An arginine on one helix of the target, a STAS-like domain-containing protein from Paenibacillaceae, sat where the heavy chain (HC) and light chain (LC) of an antibody Fv converged. All structures and binding changes described here came from computational prediction rather than laboratory measurement.

Target: MLIRFVELNELTTTREGGREAKRNFIPVIRAASASNPIIFDFAGVTSISSSFADEFFGKLINDMGFTDFKAVTTFRNMNPFVSNVIRNSIFHRNSELIGTT

Starting Fv: VH: QVQLVQSGAEVKKPGASVKVSCKASGYTFTDYGITWVRQAPGQGLEWMGWIYPLEVLTNYAQRLQGRVTMTTDTSTSTAYMELRSLRSDDTAVYYCARGGDSDDIDTYFAFDPWGQGTLVTVSS VL: DIQMTQSPSSLSASVGDRVTITCRASQSIFIFLNWYQQKPGKAPKLLISAASRLQSGVPSRFSGSGSGTDFTLTISSLQPDDFATYYCQQTISTPYTFGQGTKLEIK

This is the structural model for those sequences.
């Protein structure tokens, strides 16, 4: 399943947009597997807000755990700023789970 | 074979500028970022910054801000690093390295491969 | 800036020894840590990414572990080819700082 983030338009700029996007795609993400992963495609996306990334990716990782998330997802076409925002949302959520070993 | 080949050694005087080239081959140049790292003689590694050719995006280490410019020429698959107002403590081996794998969030800034290095000597 | 402190700064070991090198970050970096090997006169070579992912072509005697602030590179059975300086690097926050290095000498 391919998710083109450029098609989310202004949703990528707000926390509410991240919440809506997560809600809309959670059924498809739950159906994904290592042999049929979800592809997060960022072609045409120059930036996303940290609040969007937190609500979408941060909360997905809280729900699934990082290992399970990585097993069923792949990324494409991230520029370094987009990558950094997503990596920081992952870091933030895992830092708040103090005692993760 | 993914390769990064750098320009030859340079000797400069304080106050001059240097421009090091890094020619990439064996992959699609615009799909990956290029980072620059330097190593003073007998010292450790210092990250200088990165450039993302597809969108012409840069990020420089704060202590070099104002003195460094990173550019690319996509028609020749070549990255450049220019360091201005050289001082004797800029004497180092300068490396380019490929990073920015857009397919892997946790290894995005894992730098592989590296160029062979370019010695820049700054002496009066 | 996030400071990366390696221990020890140098060590000598014999072929066949198990070697452990540690890296401590001044603040949490989750798993966003790389290990590099550098031999004299050569560019660094990536060994491990994301704290524990072994790079393709790197011998299986190399392993990495840790998350948060404390990380370990282990060589399970030291070989003559492993004489080098080893660097950790964090990649969560710019500047992407390296540890000061650990020089491994073969007795």
């Amino acid at each position: 399943m391919l998710i083109r983030f450029v098609e989310l338009n202004e949703l990528t700029t707000t926390r509410e947009g991240g919440r809506e996007a997560k809600r809309n795609f959670i059924p498809v993400i739950r159906a994904a597997s290592a042999s049929n992963p979800i592809i997060f495609d960022f072609a045409g996306v120059t930036s996303i807000s940290s609040s969007f990334a937190d609500e979408f990716f941060g909360k997905l990782i809280n729900d699934m755990g990082f290992t399970d998330f990585k097993a069923v997802t792949t990324f494409r076409n991230m520029n370094p700023f987009v990558s950094n925002v997503i990596r920081n949302s992952i870091f933030h959520r895992n830092s708040e789970l103090i005692g993760t070993t | 074979q993914v390769q990064l080949v750098q320009s030859g050694a340079e000797v400069k005087k304080p106050g001059a500028s240097v421009k090091v080239s890094c020619k990439a081959s064996g992959y699609t140049f615009t799909d990956y970022g290029i980072t620059w790292v330097r190593q003073a003689p007998g010292q450790g590694l210092e990250w200088m910054g990165w450039i993302y050719p597809l969108e012409v995006l840069t990020n420089y280490a704060q202590r070099l801000q104002g003195r460094v410019t990173m550019t690319t020429d996509t028609s020749t698959s070549t990255a450049y690093m220019e360091l201005r107002s050289l001082r004797s403590d800029d004497t180092a081996v300068y490396y380019c390295a490929r990073g920015g794998d857009s397919d892997d969030i946790d290894t995005y800034f894992a730098f592989d491969p590296w160029g062979q290095g370019t010695l820049v000597t700054v002496s009066s | 800036d996030i400071q990366m402190t390696q221990s020890p700064s140098s060590l000598s070991a014999s072929v066949g020894d198990r070697v452990t090198i540690t890296c401590r970050a001044s603040q949490s970096i989750f798993i966003f840590l790389n290990w590099y090997q550098q031999k004299p006169g050569k560019a660094p070579k990536l060994l491990i990414s994301a704290a524990s992912r072994l790079q393709s072509g790197v011998p299986s005697r190399f392993s990495g572990s840790g998350s948060g602030t404390d990380f370990t590179l282990t060589i399970s059975s030291l070989q003559p080819d492993d004489f080098a300086t080893y660097y950790c690097q964090q990649t969560i926050s710019t500047p992407y700082t390296f540890g000061q290095g650990t020089k491994l000498e073969i007795k």

That arginine, Arg87, was enclosed by HC Ile105, HC Phe109, LC Phe32 and LC Ile92. On one side, CDR-H2 covered the target's Asn79, Pro80 and Phe81; on the other, CDR-L1 met its Phe66, Ile90 and Phe91. Binder residues always carry HC or LC, and unprefixed residues are the target's. Numbering runs sequentially along each chain, not by an antibody scheme. Each design was built on and compared with the baseline, the best design up to that point.

## Design 1

Here HC Ser102Asn + HC Asp106Glu kept predicted binding steady. In CDR-H3, HC Ser102 had hydrogen-bonded to the backbone of Arg76 and Asn77, whereas the asparagine lay against Asn79 and Pro80 and made a backbone hydrogen bond to Ser83. The longer glutamate kept the Lys70 salt bridge and reached Phe66, but lost the bond to Arg87. Gains by HC Asp103 may have offset losses by HC Ile105. The baseline stayed.

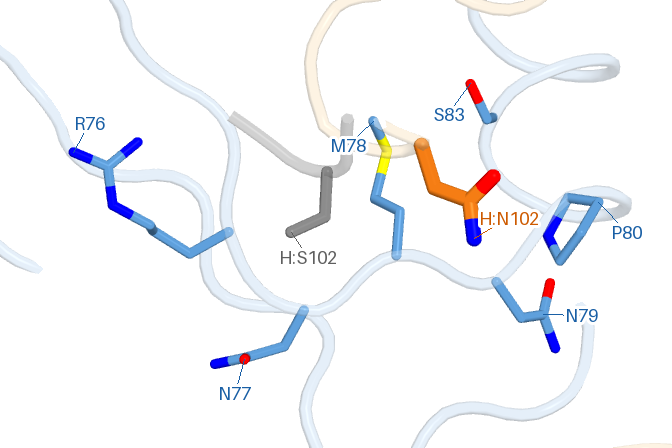
HC Ser102Asn near Arg76, Asn77 and Pro80, with the old side chain gray, the new one orange and target residues blue. Throughout, dashed lines are the polar contacts of just the one model drawn; the discussion ignores those that don't recur across predictions.

## Design 2

The HC Asp103Ile + HC Phe109Glu variant was expected to bind far worse, and could not be placed reliably. HC Asp103 had rested against Arg76, and HC Phe109 against Pro80, Asn84 and Arg87. Putting a charge where a ring had filled the interface may have been costly, though the two replacements were not separated.

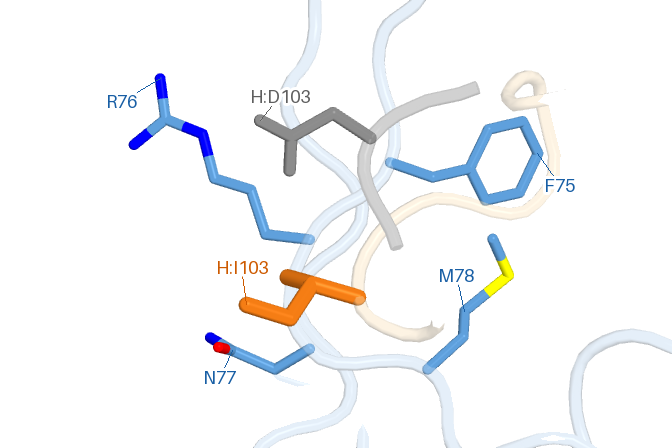
HC Asp103Ile, laid onto the baseline pose, beside Arg76 and Asn77.

## Design 3

The binder bearing HC Tyr52Asn was predicted to underperform the baseline by a wide margin. The CDR-H2 tyrosine had lain against Asn79 and Pro80, and without it no dependable complex emerged. A small amide presumably could not supply the flat face that proline rings favor.

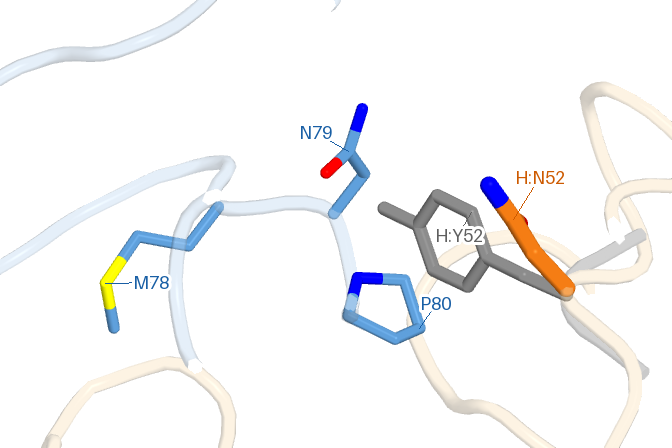
HC Tyr52Asn, laid onto the baseline pose, beside Asn79 and Pro80.

## Design 4

HC Tyr52Val + LC Thr91Phe was predicted to reduce affinity sharply, leaving the binding mode uncertain. Valine removed the ring over Pro80, while phenylalanine removed the CDR-L3 hydroxyl that had hydrogen-bonded to Arg87. Either loss could have been responsible.

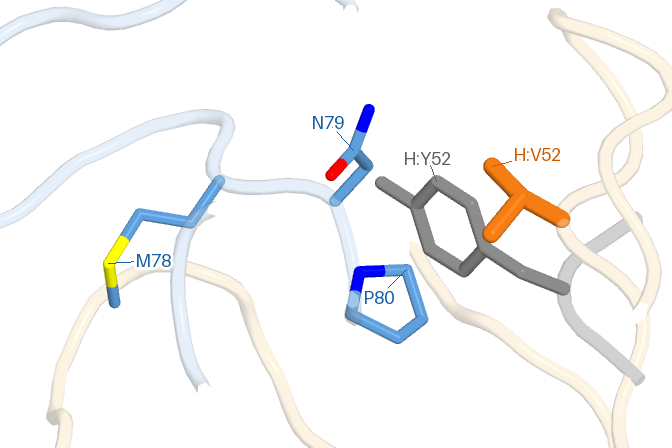
HC Tyr52Val next to Asn79 and Pro80.

## Design 5

Here HC Glu55Lys greatly lowered predicted binding, and no trustworthy pose was found. The CDR-H2 glutamate had hydrogen-bonded to Asn79. Lysine reverses the charge and cannot accept a hydrogen bond through its side chain, which probably broke that pairing.

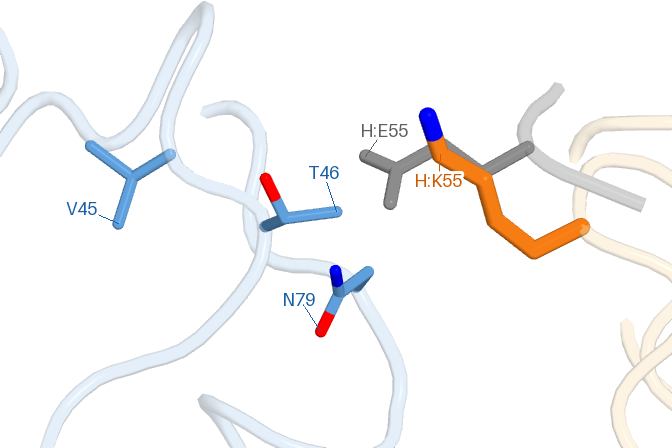
HC Glu55Lys near Thr46 and Asn79.

## Design 6

The HC Ser102Asn variant was modelled as binding about as well as the baseline and was not adopted. Its backbone-to-backbone hydrogen bond moved from Arg76 to Asn77, and contact with Met78 lapsed. Main-chain bonding may explain why either small polar residue served.

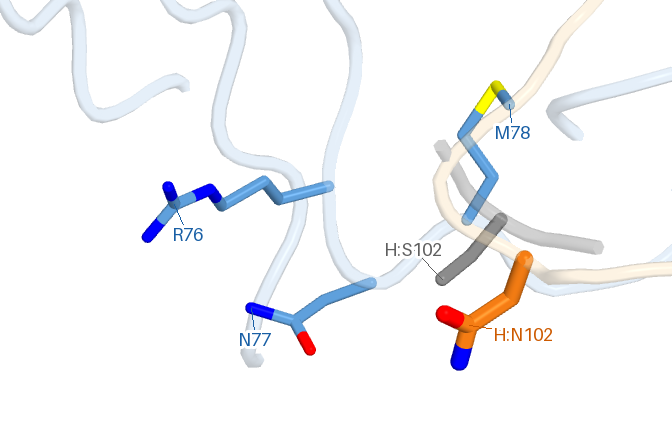
HC Ser102Asn alongside Arg76, Asn77 and Met78.

## Design 7

The binder bearing HC Tyr52Ile + HC Glu55Asp fell far below the baseline in predicted binding and had no reliable placement. Both original residues had touched Asn79. Isoleucine lacks the ring, and aspartate keeps the charge but may have been too short for the hydrogen bond; their shares of the loss were unresolved.

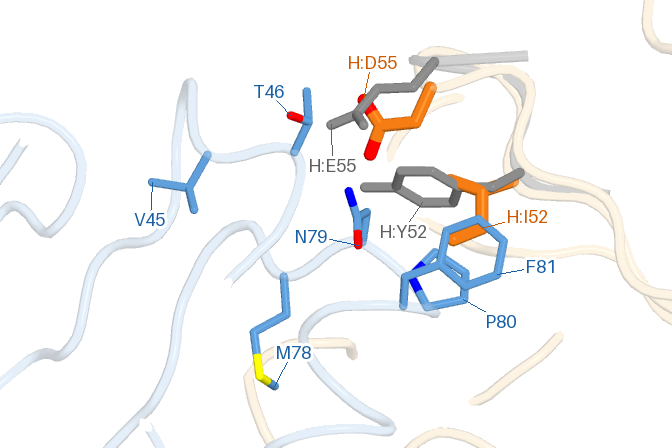
HC Tyr52Ile + HC Glu55Asp, laid onto the baseline pose, around Asn79, Pro80 and Phe81.

## Design 8

HC Ile105Met + LC Phe32Gln was predicted to reduce affinity. Methionine kept the isoleucine's contacts with Phe75, Ile86, Arg87 and Ile90 but lost Met78 and Ser83. In CDR-L1, glutamine hydrogen-bonded to Arg87, where the ring had rested, and touched Phe91. The pose shifted and HC Trp50 came away from Pro80 and Phe81, so the new bond apparently did not repay the lost nonpolar contact.

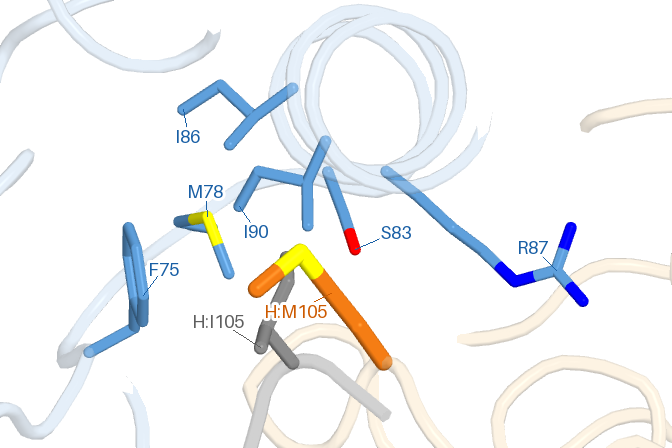
HC Ile105Met among Phe75, Met78, Ile86 and Ile90.

## Design 9

Here HC Tyr108Trp lowered predicted binding steeply, with no credible pose. The CDR-H3 tyrosine had fitted against Pro80 and Ser83 while hydrogen-bonding to the backbone of Met78 and Asn79. Tryptophan is bulkier and lacks the hydroxyl, so it probably could not do both jobs.

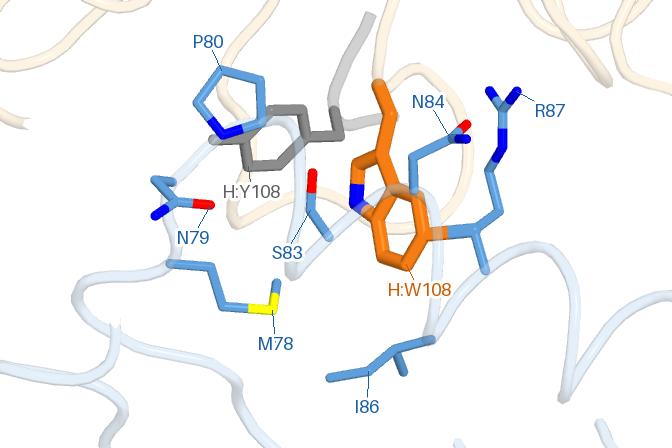
HC Tyr108Trp beside Met78, Asn79, Pro80 and Ser83.

## Design 10

The HC Trp50Leu + LC Ile92Asn variant was expected to bind much worse, and its position on the target was unclear. HC Trp50 had covered Pro80 and Phe81, and LC Ile92 had leaned on Arg87, Asn88 and Phe91. Both replacements took away nonpolar surface, and either may have mattered.

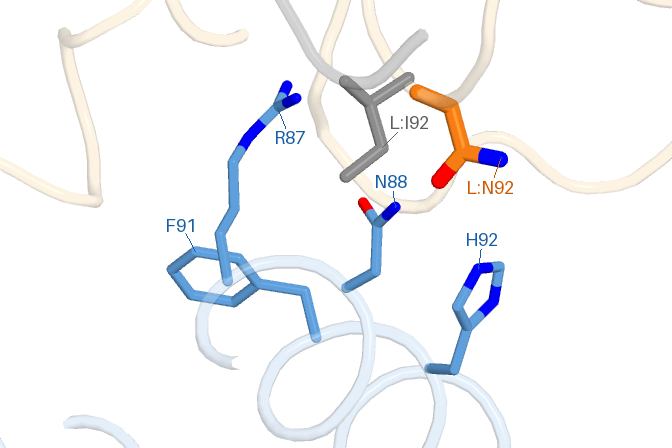
LC Ile92Asn near Arg87, Asn88 and Phe91.

## Design 11

The binder bearing LC Ile29Tyr was predicted to perform like the baseline and was not kept. Old and new side chains alike only grazed Phe91, so the added ring seemed to find little to engage. Elsewhere, HC Ile105 lost touch with Ser83.

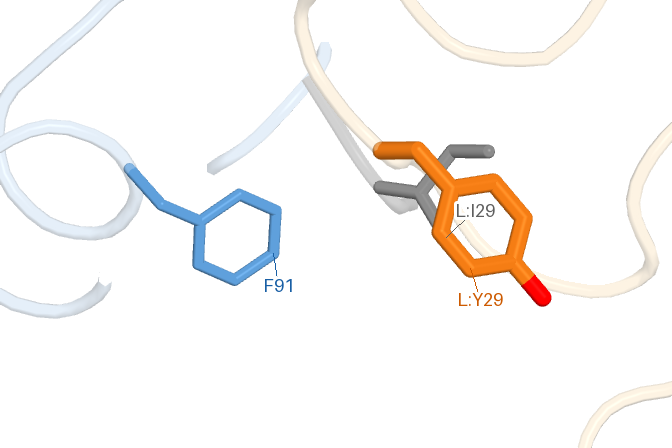
LC Ile29Tyr near Phe91.

## Design 12

LC Ile31Phe was predicted to weaken affinity severely and gave no dependable complex. The CDR-L1 isoleucine had rested on Phe66. Phenylalanine is also hydrophobic, so size or shape was the likelier problem.

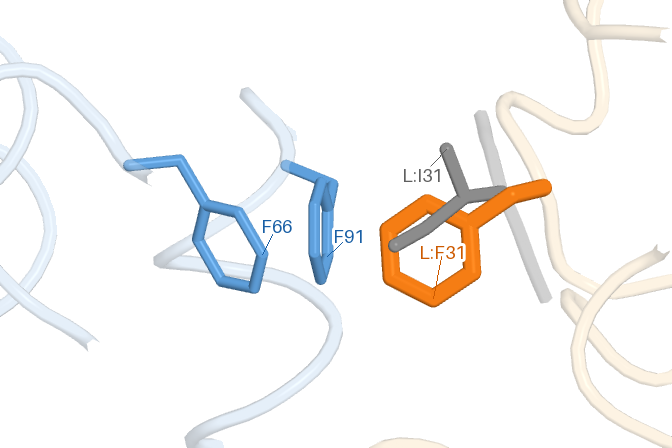
LC Ile31Phe with Phe66 and Phe91.

## Design 13

Here HC Asp103Ser + LC Arg53Gly raised predicted binding, and the pair entered the baseline. Where the aspartate had rested against Arg76, the serine made backbone hydrogen bonds with Thr74 and Phe75 on the same strand. In CDR-L2, LC Arg53 had placed a positive charge near Lys70, and glycine made no lasting contact. Strand pairing, relief of repulsion or both could explain the gain.

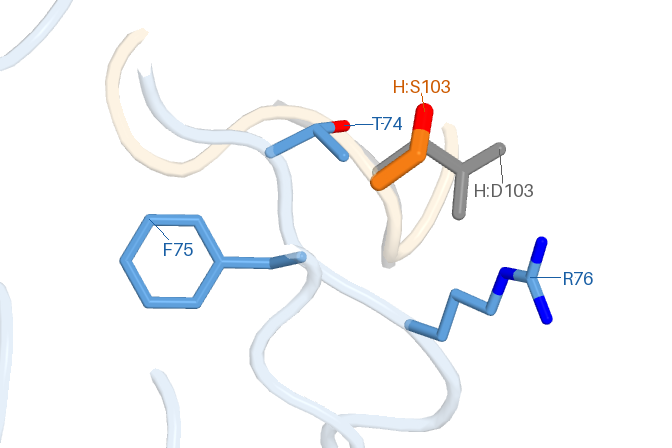
HC Asp103Ser along Thr74, Phe75 and Arg76.

## Design 14

The HC Ser103Leu + HC Tyr108Ala variant was predicted to bind worse than the new baseline. Leucine gave up the strand hydrogen bonds and merely brushed Phe75 and Met78. Alanine touched Arg87 but lost the tyrosine's hold on Met78, Pro80 and Ser83. HC Ile105 and HC Phe109 also shed contacts, suggesting that CDR-H3 loosened as a whole.

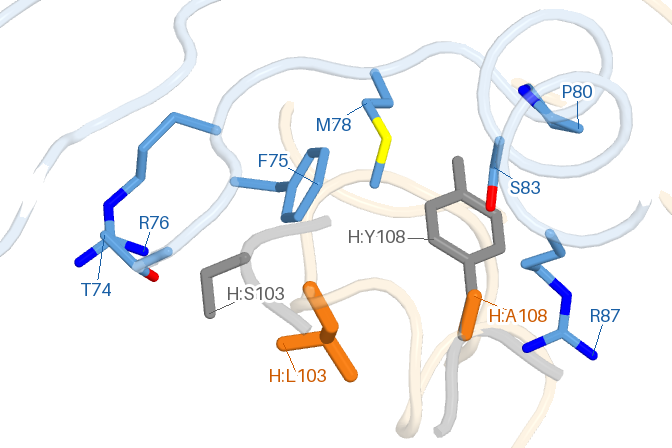
HC Ser103Leu + HC Tyr108Ala with Thr74, Phe75, Met78, Pro80 and Arg87.

## Design 15

The binder bearing LC Phe32Gln trailed the baseline by far in predicted binding and could not be positioned with confidence. The ring had lain against Arg87, and aromatic faces suit arginine's flat, charged end. The contacts did not explain why this loss exceeded that of design 8, which used the earlier baseline.

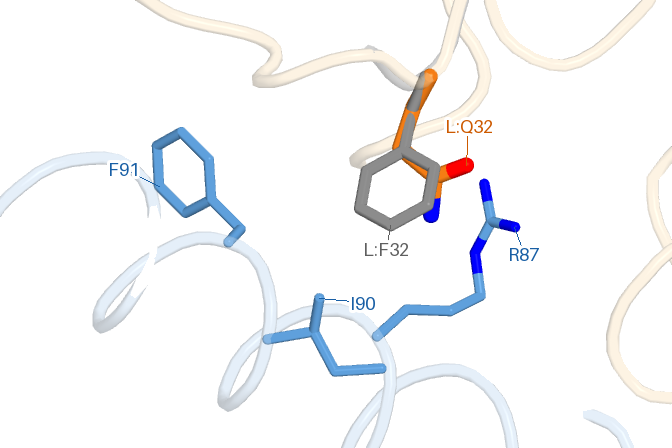
LC Phe32Gln, laid onto the baseline pose, beside Arg87 and Phe91.

## Design 16

HC Gly33Val was predicted to enhance affinity and was carried forward. The CDR-H1 glycine had made no stable contact, whereas valine reached Pro80. It probably filled a gap beside the aromatic residues already surrounding that proline.

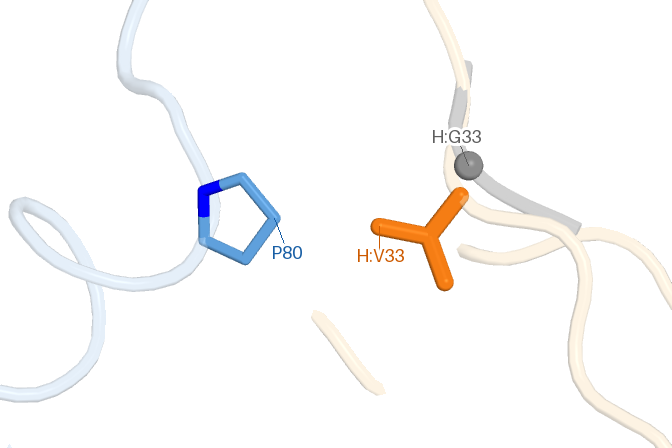
HC Gly33Val next to Pro80.

## Design 17

Here HC Tyr52Phe left predicted binding about level and was not retained. Phenylalanine kept the contacts with Asn79 and Pro80, although LC Phe32 lost touch with Phe91. Together with the asparagine, valine and isoleucine variants, this suggested that the ring mattered and the hydroxyl did not.

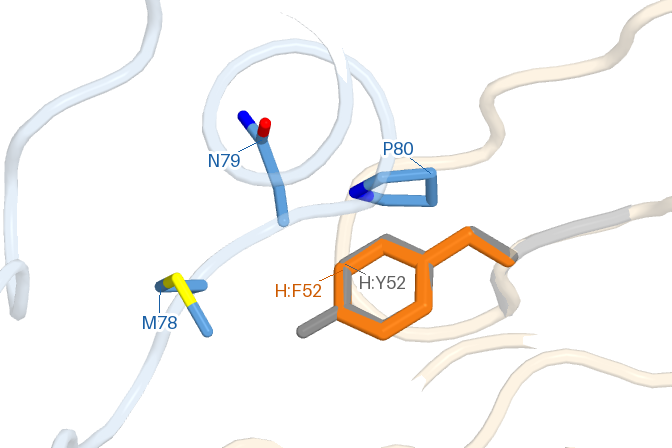
HC Tyr52Phe against Asn79 and Pro80.

## The best design and the target's preferences

The best was design 16, carrying HC Gly33Val + HC Asp103Ser + LC Arg53Gly. It was predicted to bind far better than the starting Fv, with a confidently modelled interface.

Final Fv: VH: QVQLVQSGAEVKKPGASVKVSCKASGYTFTDYVITWVRQAPGQGLEWMGWIYPLEVLTNYAQRLQGRVTMTTDTSTSTAYMELRSLRSDDTAVYYCARGGDSSDIDTYFAFDPWGQGTLVTVSS VL: DIQMTQSPSSLSASVGDRVTITCRASQSIFIFLNWYQQKPGKAPKLLISAASGLQSGVPSRFSGSGSGTDFTLTISSLQPDDFATYYCQQTISTPYTFGQGTKLEIK

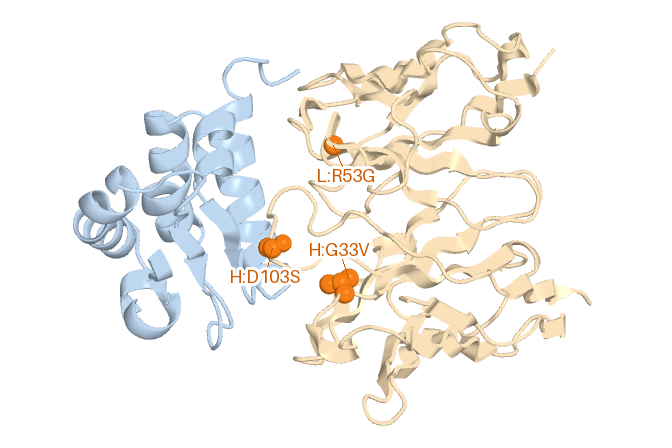
The final complex, with the target pale blue, the binder pale orange and side chains that differ from the start as orange spheres.

Around Pro80, the predictions favored close nonpolar cover: valine at HC 33, tyrosine or phenylalanine at HC 52, and tyrosine at HC 108, with glutamate at HC 55 for Asn79. Around Arg87 and the neighboring hydrophobic patch, they favored phenylalanine at LC 32 and isoleucine at LC 31. The best design also retained HC Trp50, HC Ile105, HC Phe109, LC Thr91 and LC Ile92, though these were only ever replaced in pairs.

Along the Thr74–Asn77 stretch, the predictions favored small polar residues at HC 102 and HC 103, engaged through backbone hydrogen bonds. Lys70 appeared to suit acidic partners, HC Asp104 and HC Asp106 in the final model, with no positive charge at LC 53. The predictions argued against removing rings beside Pro80 or Arg87, reversing the charge at HC 55, and enlarging HC 108 or LC 31.